Client: Which surface does this minibinder cover on its target, a phage virion morphogenesis protein from Gammaproteobacteria?

The target sequence is: MDLEQFARELSSAAASIATGLETSFHVIVKEIEETAKEEIGVYQPAYGPFDAWAPLAESTKADRVRRGYSKDEPLLRSGELRDSIQSEVMGLAAIVGTKSDIGLWQEVGTEHIPPRPFIGPVYLRKIDSLTELIGRAISRGFYVY

The 64-residue starting binder is: MSEILRRYFEGEGYSFPLSIDSHFLLFIFISDRGVFLAIFAGDEEATEETEERYRRLFERLLRR

Predicted complex (target, then binder):
Amino acid sequence: MDLEQFARELSSAAASIATGLETSFHVIVKEIEETAKEEIGVYQPAYGPFDAWAPLAESTKADRVRRGYSKDEPLLRSGELRDSIQSEVMGLAAIVGTKSDIGLWQEVGTEHIPPRPFIGPVYLRKIDSLTELIGRAISRGFYVY
Amino acid sequence: MSEILRRYFEGEGYSFPLSIDSHFLLFIFISDRGVFLAIFAGDEEATEETEERYRRLFERLLRR
Repeated sequence: MDLEQFARELSSAAASIATGLETSFHVIVKEIEETAKEEIGVYQPAYGPFDAWAPLAESTKADRVRRGYSKDEPLLRSGELRDSIQSEVMGLAAIVGTKSDIGLWQEVGTEHIPPRPFIGPVYLRKIDSLTELIGRAISRGFYVY
Repeated sequence: MSEILRRYFEGEGYSFPLSIDSHFLLFIFISDRGVFLAIFAGDEEATEETEERYRRLFERLLRR
């Protein structure tokens, strides 16, 4: 009977689409995490509601050199902040970020530290890539095996 | 969805939506526990089950 076969094929297509979306979502989340890590040490321009990163103060540059770090790589000293950026995925929900107090101070700024956001802007920079990945995942799901 | 997440973080910081198309719902959470981008693909109805799932996800990332 073609009806039962059609129902099985439809169920298989739906399962393939769901699997494709979850796989692509996991890839998207890792790409966002990696993008956030790549921002560490590189001045970021203004984007949307986020201002460009302020130059390091000359006293900060001098202190970095005295301590053995590069002179002008904002947010990057030994790499601890970069390495603290992590992600978790559960189904189609995820979190990307850092538990570091230094990360908090840099993202929103303090009385003495200008804000250098690195978590908030990362989605806006990847939106076209994310949209493309979603489209490819949906298309692949229609190839029922 | 945003109401549940806002309540979860209000006592320890603040959150606000970064906005989204019909495929993603994103929030940035800024608190004394850290800075996080929360990403939700697809439409999610606010329920106790949904809230519990997000609580477990945050606990995995925020645990000591």

Consultant: It covers an exposed strand edge and the largely hydrophobic helices beside it. The binder's third strand pairs with that edge, its second strand meets the helices, and its second helix lies across the target's sheet. All structures and binding outcomes here are computed predictions, not measurements.

Client: What does L37F do to the starting binder?

Consultant: Predicted affinity decreases. Binder L37, on the third strand, makes a backbone hydrogen bond with target V96, whereas the mutant has no reliable placement. The rigid ring may fit poorly beside the paired strands.

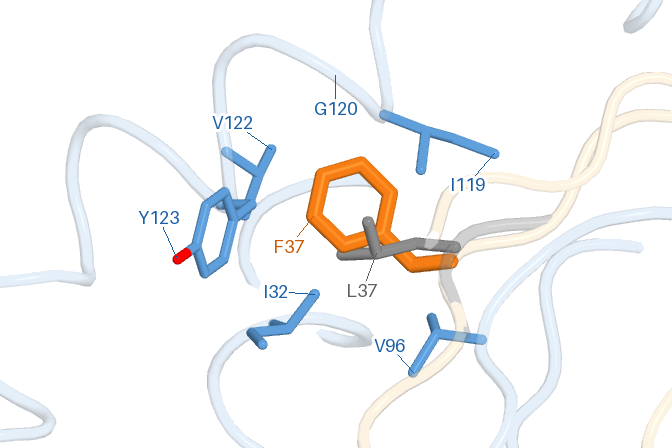
L37F near target V96, I119 and Y123, with the old side chain gray, the new one orange and target residues blue. In every panel, a dashed line is a polar contact in that particular model; the discussion ignores those that don't recur across predictions.

Client: And F40K, on the same strand?

Consultant: Predicted binding is improved. Phenylalanine rests on target A93, while lysine only grazes target L92. Elsewhere, binder I28 gains contact with target I119, and binder R64 with target Q86. The ring seems dispensable, and this mutant becomes the current lead.

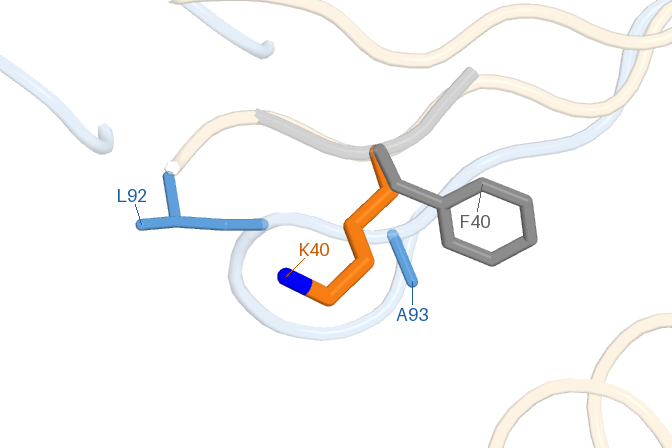
F40K beside target L92 and A93.

Client: What about adding I20P, F24V and I39L?

Consultant: Together they are predicted to diminish binding. In the current lead, loop residue I20 touches target Y123, L124 and I127, while strand residues F24 and I39 both meet target F25. No dependable pose emerges for the mutant. Reshaping so much hydrophobic surface may spoil the fit, but no single edit can be blamed.

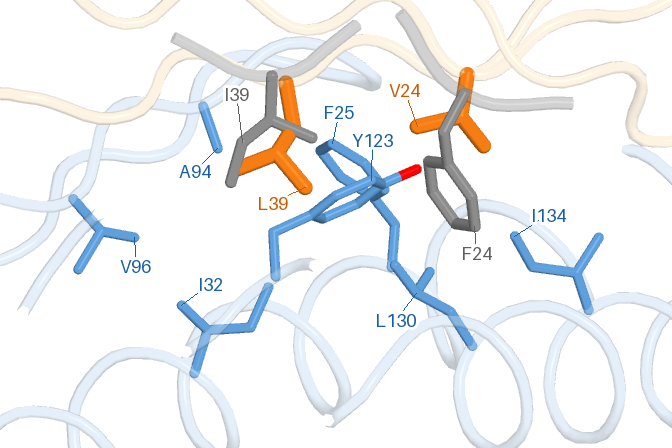
I39L and F24V near target F25, Y123 and I134.

Client: How do R53K and R56E fare in the second helix?

Consultant: Predicted binding is essentially unchanged. Both positions still touch target M90, and binder position 53 keeps target A93. These contacts probably rely on the side chains' carbon stems more than their charges. Neither edit is kept.

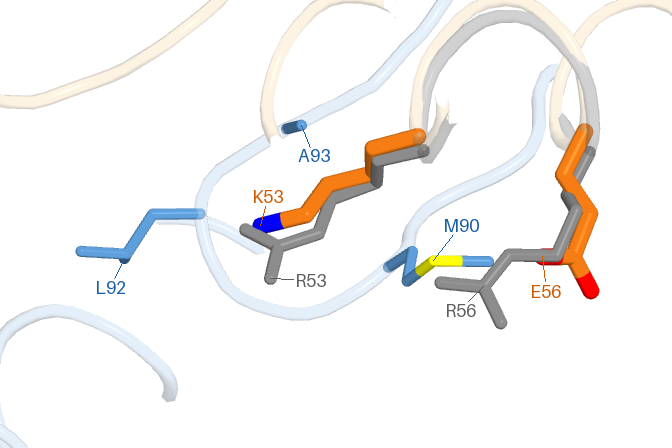
R53K and R56E beside target M90 and A93.

Client: What happens with V35L and L37E?

Consultant: Predicted affinity decreases sharply. Binder V35 and L37 pair through their backbones with target T98 and V96, and the valine also nestles against target L104, E107 and I119. The mutant cannot be placed with confidence. Burying glutamate's charge is a plausible cause, though the larger leucine may contribute.

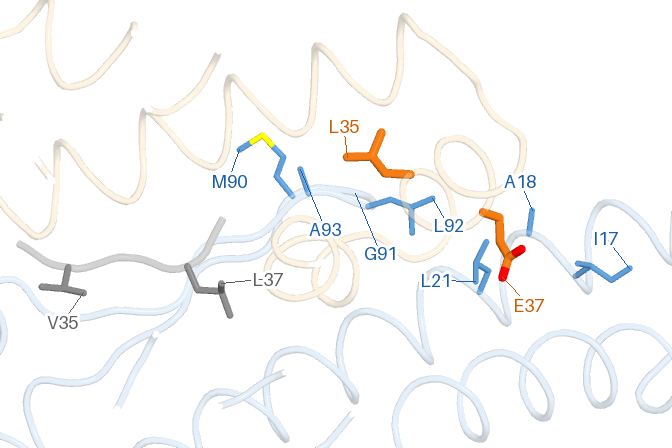
V35L and L37E laid onto the earlier design's pose, with target L21, M90 and L92 drawn.

Client: And I30K alone?

Consultant: It is predicted to be very harmful. Binder I30, on the second strand, sits against target V108, and with lysine there is no trustworthy pose. This nonpolar patch probably cannot compensate a charged group for the water it loses.

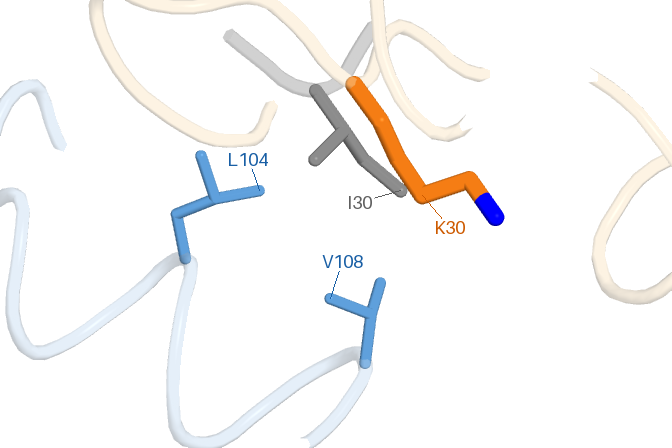
I30K beside target L104 and V108.

Client: What comes of F24I with L61I?

Consultant: The pair is predicted to be harmless, without being helpful. Binder position 24 keeps target L130 and I134 but loses F25 and I28. Binder position 61 gives up packing along target Q86 to E88 and only brushes M90 and I95. The pose shifts, bringing binder I28 and L37 onto target Y123, which may offset the losses. The current lead stays.

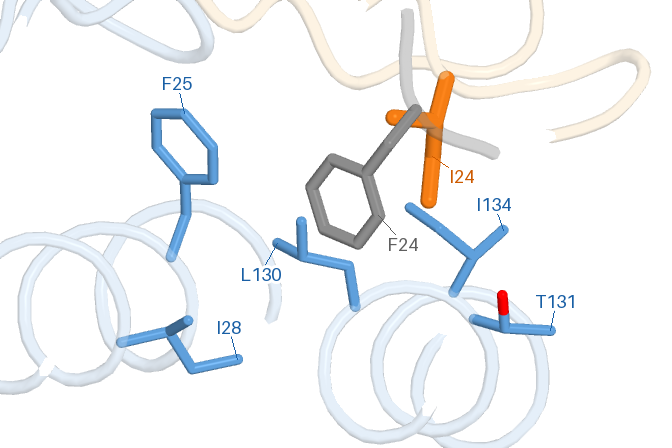
F24I among target F25, I28, L130 and I134.

Client: How about D21S, L25Q and L26G?

Consultant: Predicted affinity increases. On the second strand, binder L26 leans on target Y123, whereas glycine hydrogen-bonds to it through the backbone. Binder Q25 now skims that tyrosine and binder S19 gains a hydrogen bond to it, while loop position 21 loses its faint contacts. Removing leucine may let the tyrosine approach the backbone, although that edit is not isolated. All three carry forward.

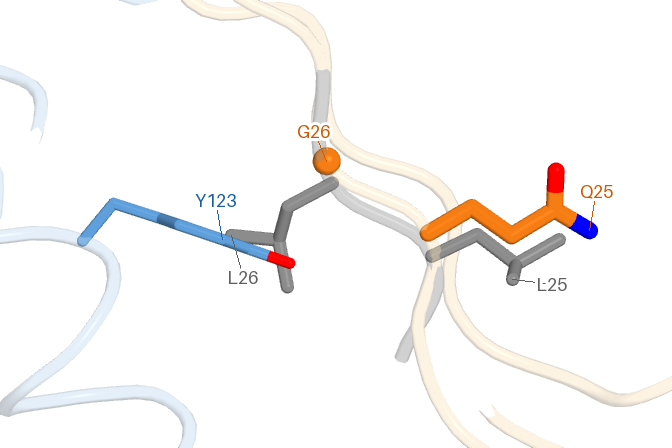
L26G and L25Q around target Y123.

Client: What do R33Y, F36Y and I39V give?

Consultant: Predicted binding is reduced. Binder loop position 33 stays peripheral, position 36 trades target K99 for I95 and V96, and position 39 keeps target F25 and Y123. The binder shifts, separating its L37 from target I119 and its R53 from target M90 and A93. Those losses may outweigh the new contacts.

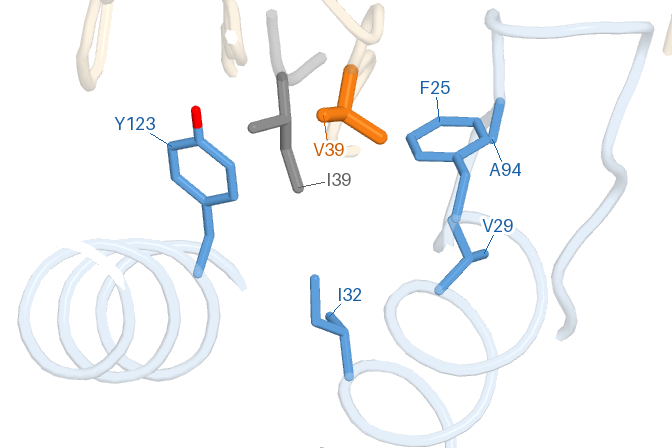
I39V near target F25, A94 and Y123.

Client: And L18F, A38R and A41L?

Consultant: They are predicted to diminish binding greatly. Binder loop position 18 keeps target Y123 but loses F50 and G120. On the third strand, arginine lies against target I95, and leucine adds target L21 and I134. The hydrogen bond from binder S19 to target Y123 disappears. A charge against isoleucine may be costly, but these mixed changes do not clearly explain so large a drop.

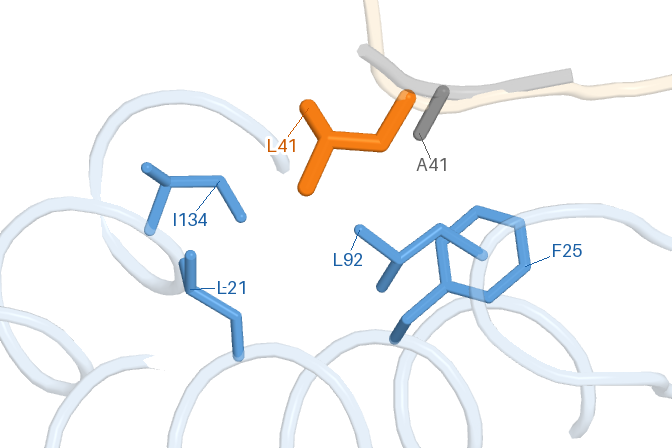
A41L among target L21, F25, L92 and I134.

Client: What if F24I is paired with Y54F?

Consultant: That combination is predicted to boost binding. Binder position 24 leaves target F25 and I134 for Y123, I127 and T131, keeping L130, and binder S21 gains a hydrogen bond to target T131. Helix position 54 holds target A93 and I95 without its hydroxyl. F24I earlier belonged to a neutral mutant, so its effect may depend on its neighbours, or Y54F may supply the gain. Both join the current lead.

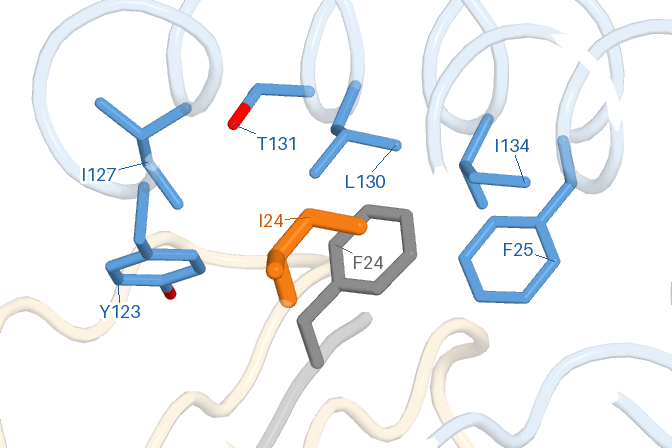
F24I near target Y123, I127, L130 and T131.

Client: What is the effect of D32S and R53K?

Consultant: Predicted affinity stays about level. Binder loop position 32 hardly reaches target D101 with either side chain, so removing its charge probably matters little. Lysine preserves arginine's contacts with target M90 and A93. The pair is not adopted.

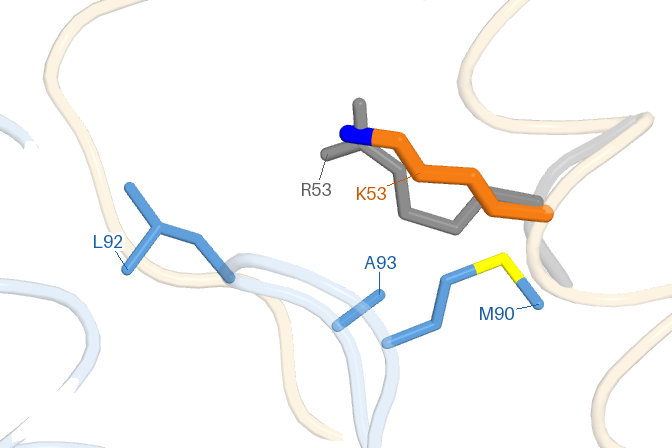
R53K beside target M90, L92 and A93.

Client: How do S15V, S19P and I20P turn out?

Consultant: They are predicted to be helpful. Binder position 15, on the first strand, stays off the interface. Binder P19 keeps a backbone hydrogen bond to target Y123 and adds packing against L124, while position 20 goes from no stable contact to lightly touching target Y123 and I127. Prolines restrict backbone motion and may hold this loop in a suitable shape. All three are retained.

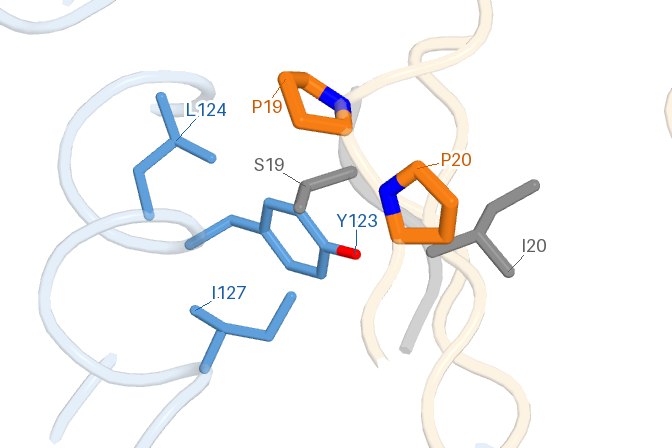
S19P and I20P beside target Y123, L124 and I127.

Client: What about F36W with R60E?

Consultant: Predicted affinity decreases. Tryptophan keeps phenylalanine's contacts with target G97 to K99 and adds Q86 and V96, but binder R64 loses its hold on target Q86 and S87. Helix position 60 still meets target E88, now with a like charge. Crowding or repulsion could be responsible.

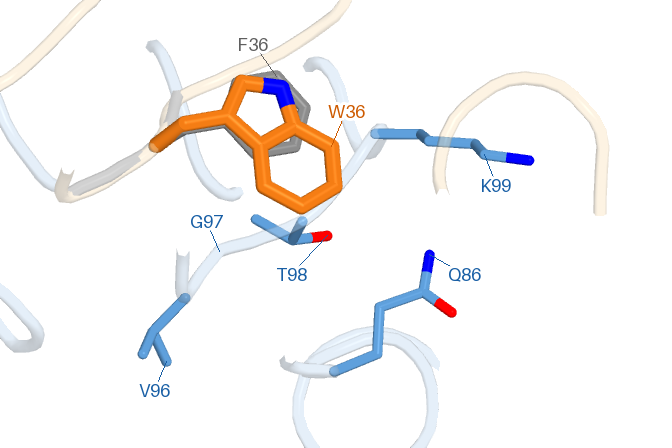
F36W near target Q86, V96 and K99.

Client: And R53K by itself?

Consultant: Predicted binding is effectively unchanged. Either long, positive side chain lies against target M90 and A93, so they appear interchangeable. The current lead keeps arginine.

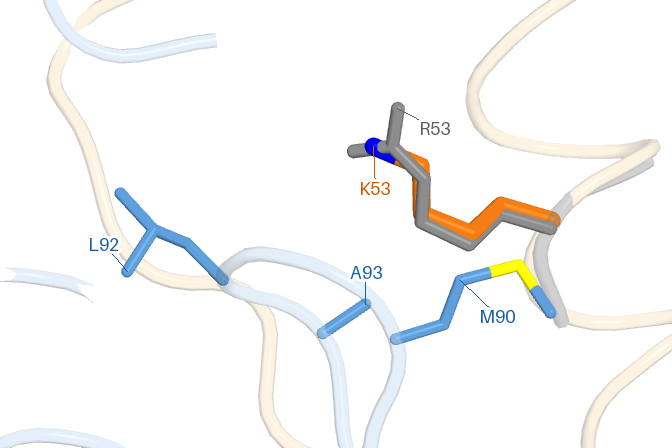
R53K next to target M90 and A93.

Client: What follows from F36W, L61D and R64G?

Consultant: The set is predicted to be harmful. Tryptophan again reaches target Q86, but the other two positions disengage. Binder L61 no longer covers target Q86 to E88 and I95, and removing binder R64 costs a salt bridge to target E88 and hydrogen bonds to S87 and K99. The binder's C-terminal end probably loses its anchoring, though tryptophan may share the blame.

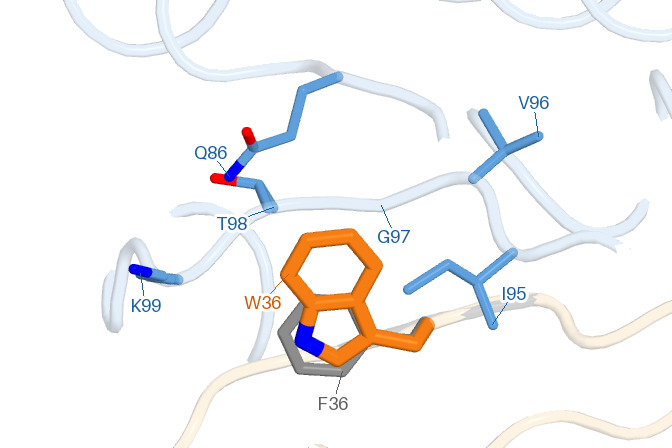
F36W among target Q86, I95, G97 and T98.

Client: And A38V with R53K?

Consultant: Predicted binding is improved. Binder A38 only brushes target A94 and I95, whereas valine settles against I95. Lysine keeps target M90 and A93, and binder H23 gains target G135. Since R53K alone is neutral on the same lead, the gain probably comes from valine filling a small hydrophobic space. Both edits are kept.

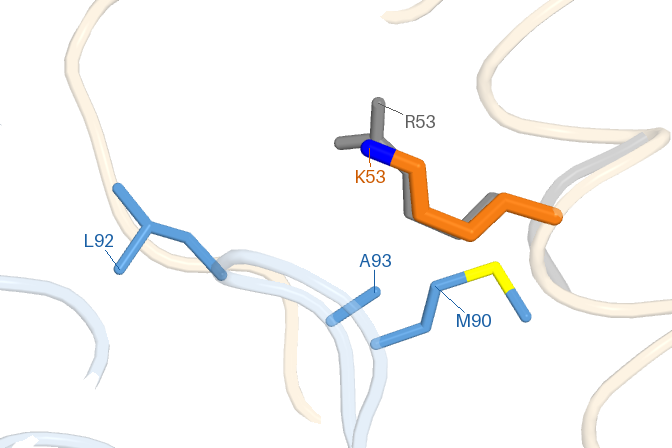
R53K with target M90, L92 and A93.

Client: Which design is best overall?

Consultant: That last mutant, whose predicted binding is greatly improved over the start, with a confidently modelled interface. It carries S15V, S19P, I20P, D21S, F24I, L25Q, L26G, A38V, F40K, R53K and Y54F.

Its sequence is: MSEILRRYFEGEGYVFPLPPSSHIQGFIFISDRGVFLVIKAGDEEATEETEEKFRRLFERLLRR

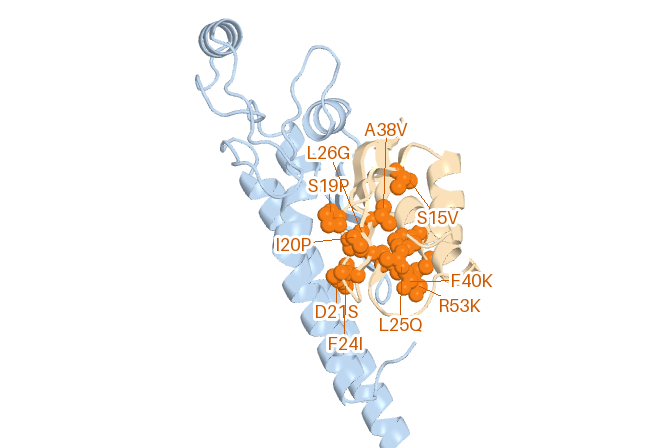
The final complex, with the target pale blue, the binder pale orange and side chains that differ from the start as orange spheres.

Client: So what does this target want from a binder?

Consultant: The predictions favor a strand that pairs with the target's backbone from L92 to T98 and presents modest nonpolar side chains, as binder V35, L37, V38, I39 and A41 do. Beside it, binder I30 gives target L104 and V108 a hydrophobic partner.

Around target Y123 to T131, they favor a proline-rich loop, a small hydrogen-bonding residue at binder position 21, isoleucine at 24 and glycine at 26, although these preferences come from grouped edits. Across the sheet, binder F54, L57, F58 and L61 cover target I95, while binder R60 and R64 complement the charge of target E88.

Binder position 40 accepts lysine, and 53 takes lysine or arginine. The predictions argue against lysine at 30 and phenylalanine at 37. Less directly, they discourage charges at 37, 38 or 61, tryptophan at 36, and removing the arginines that face target E88.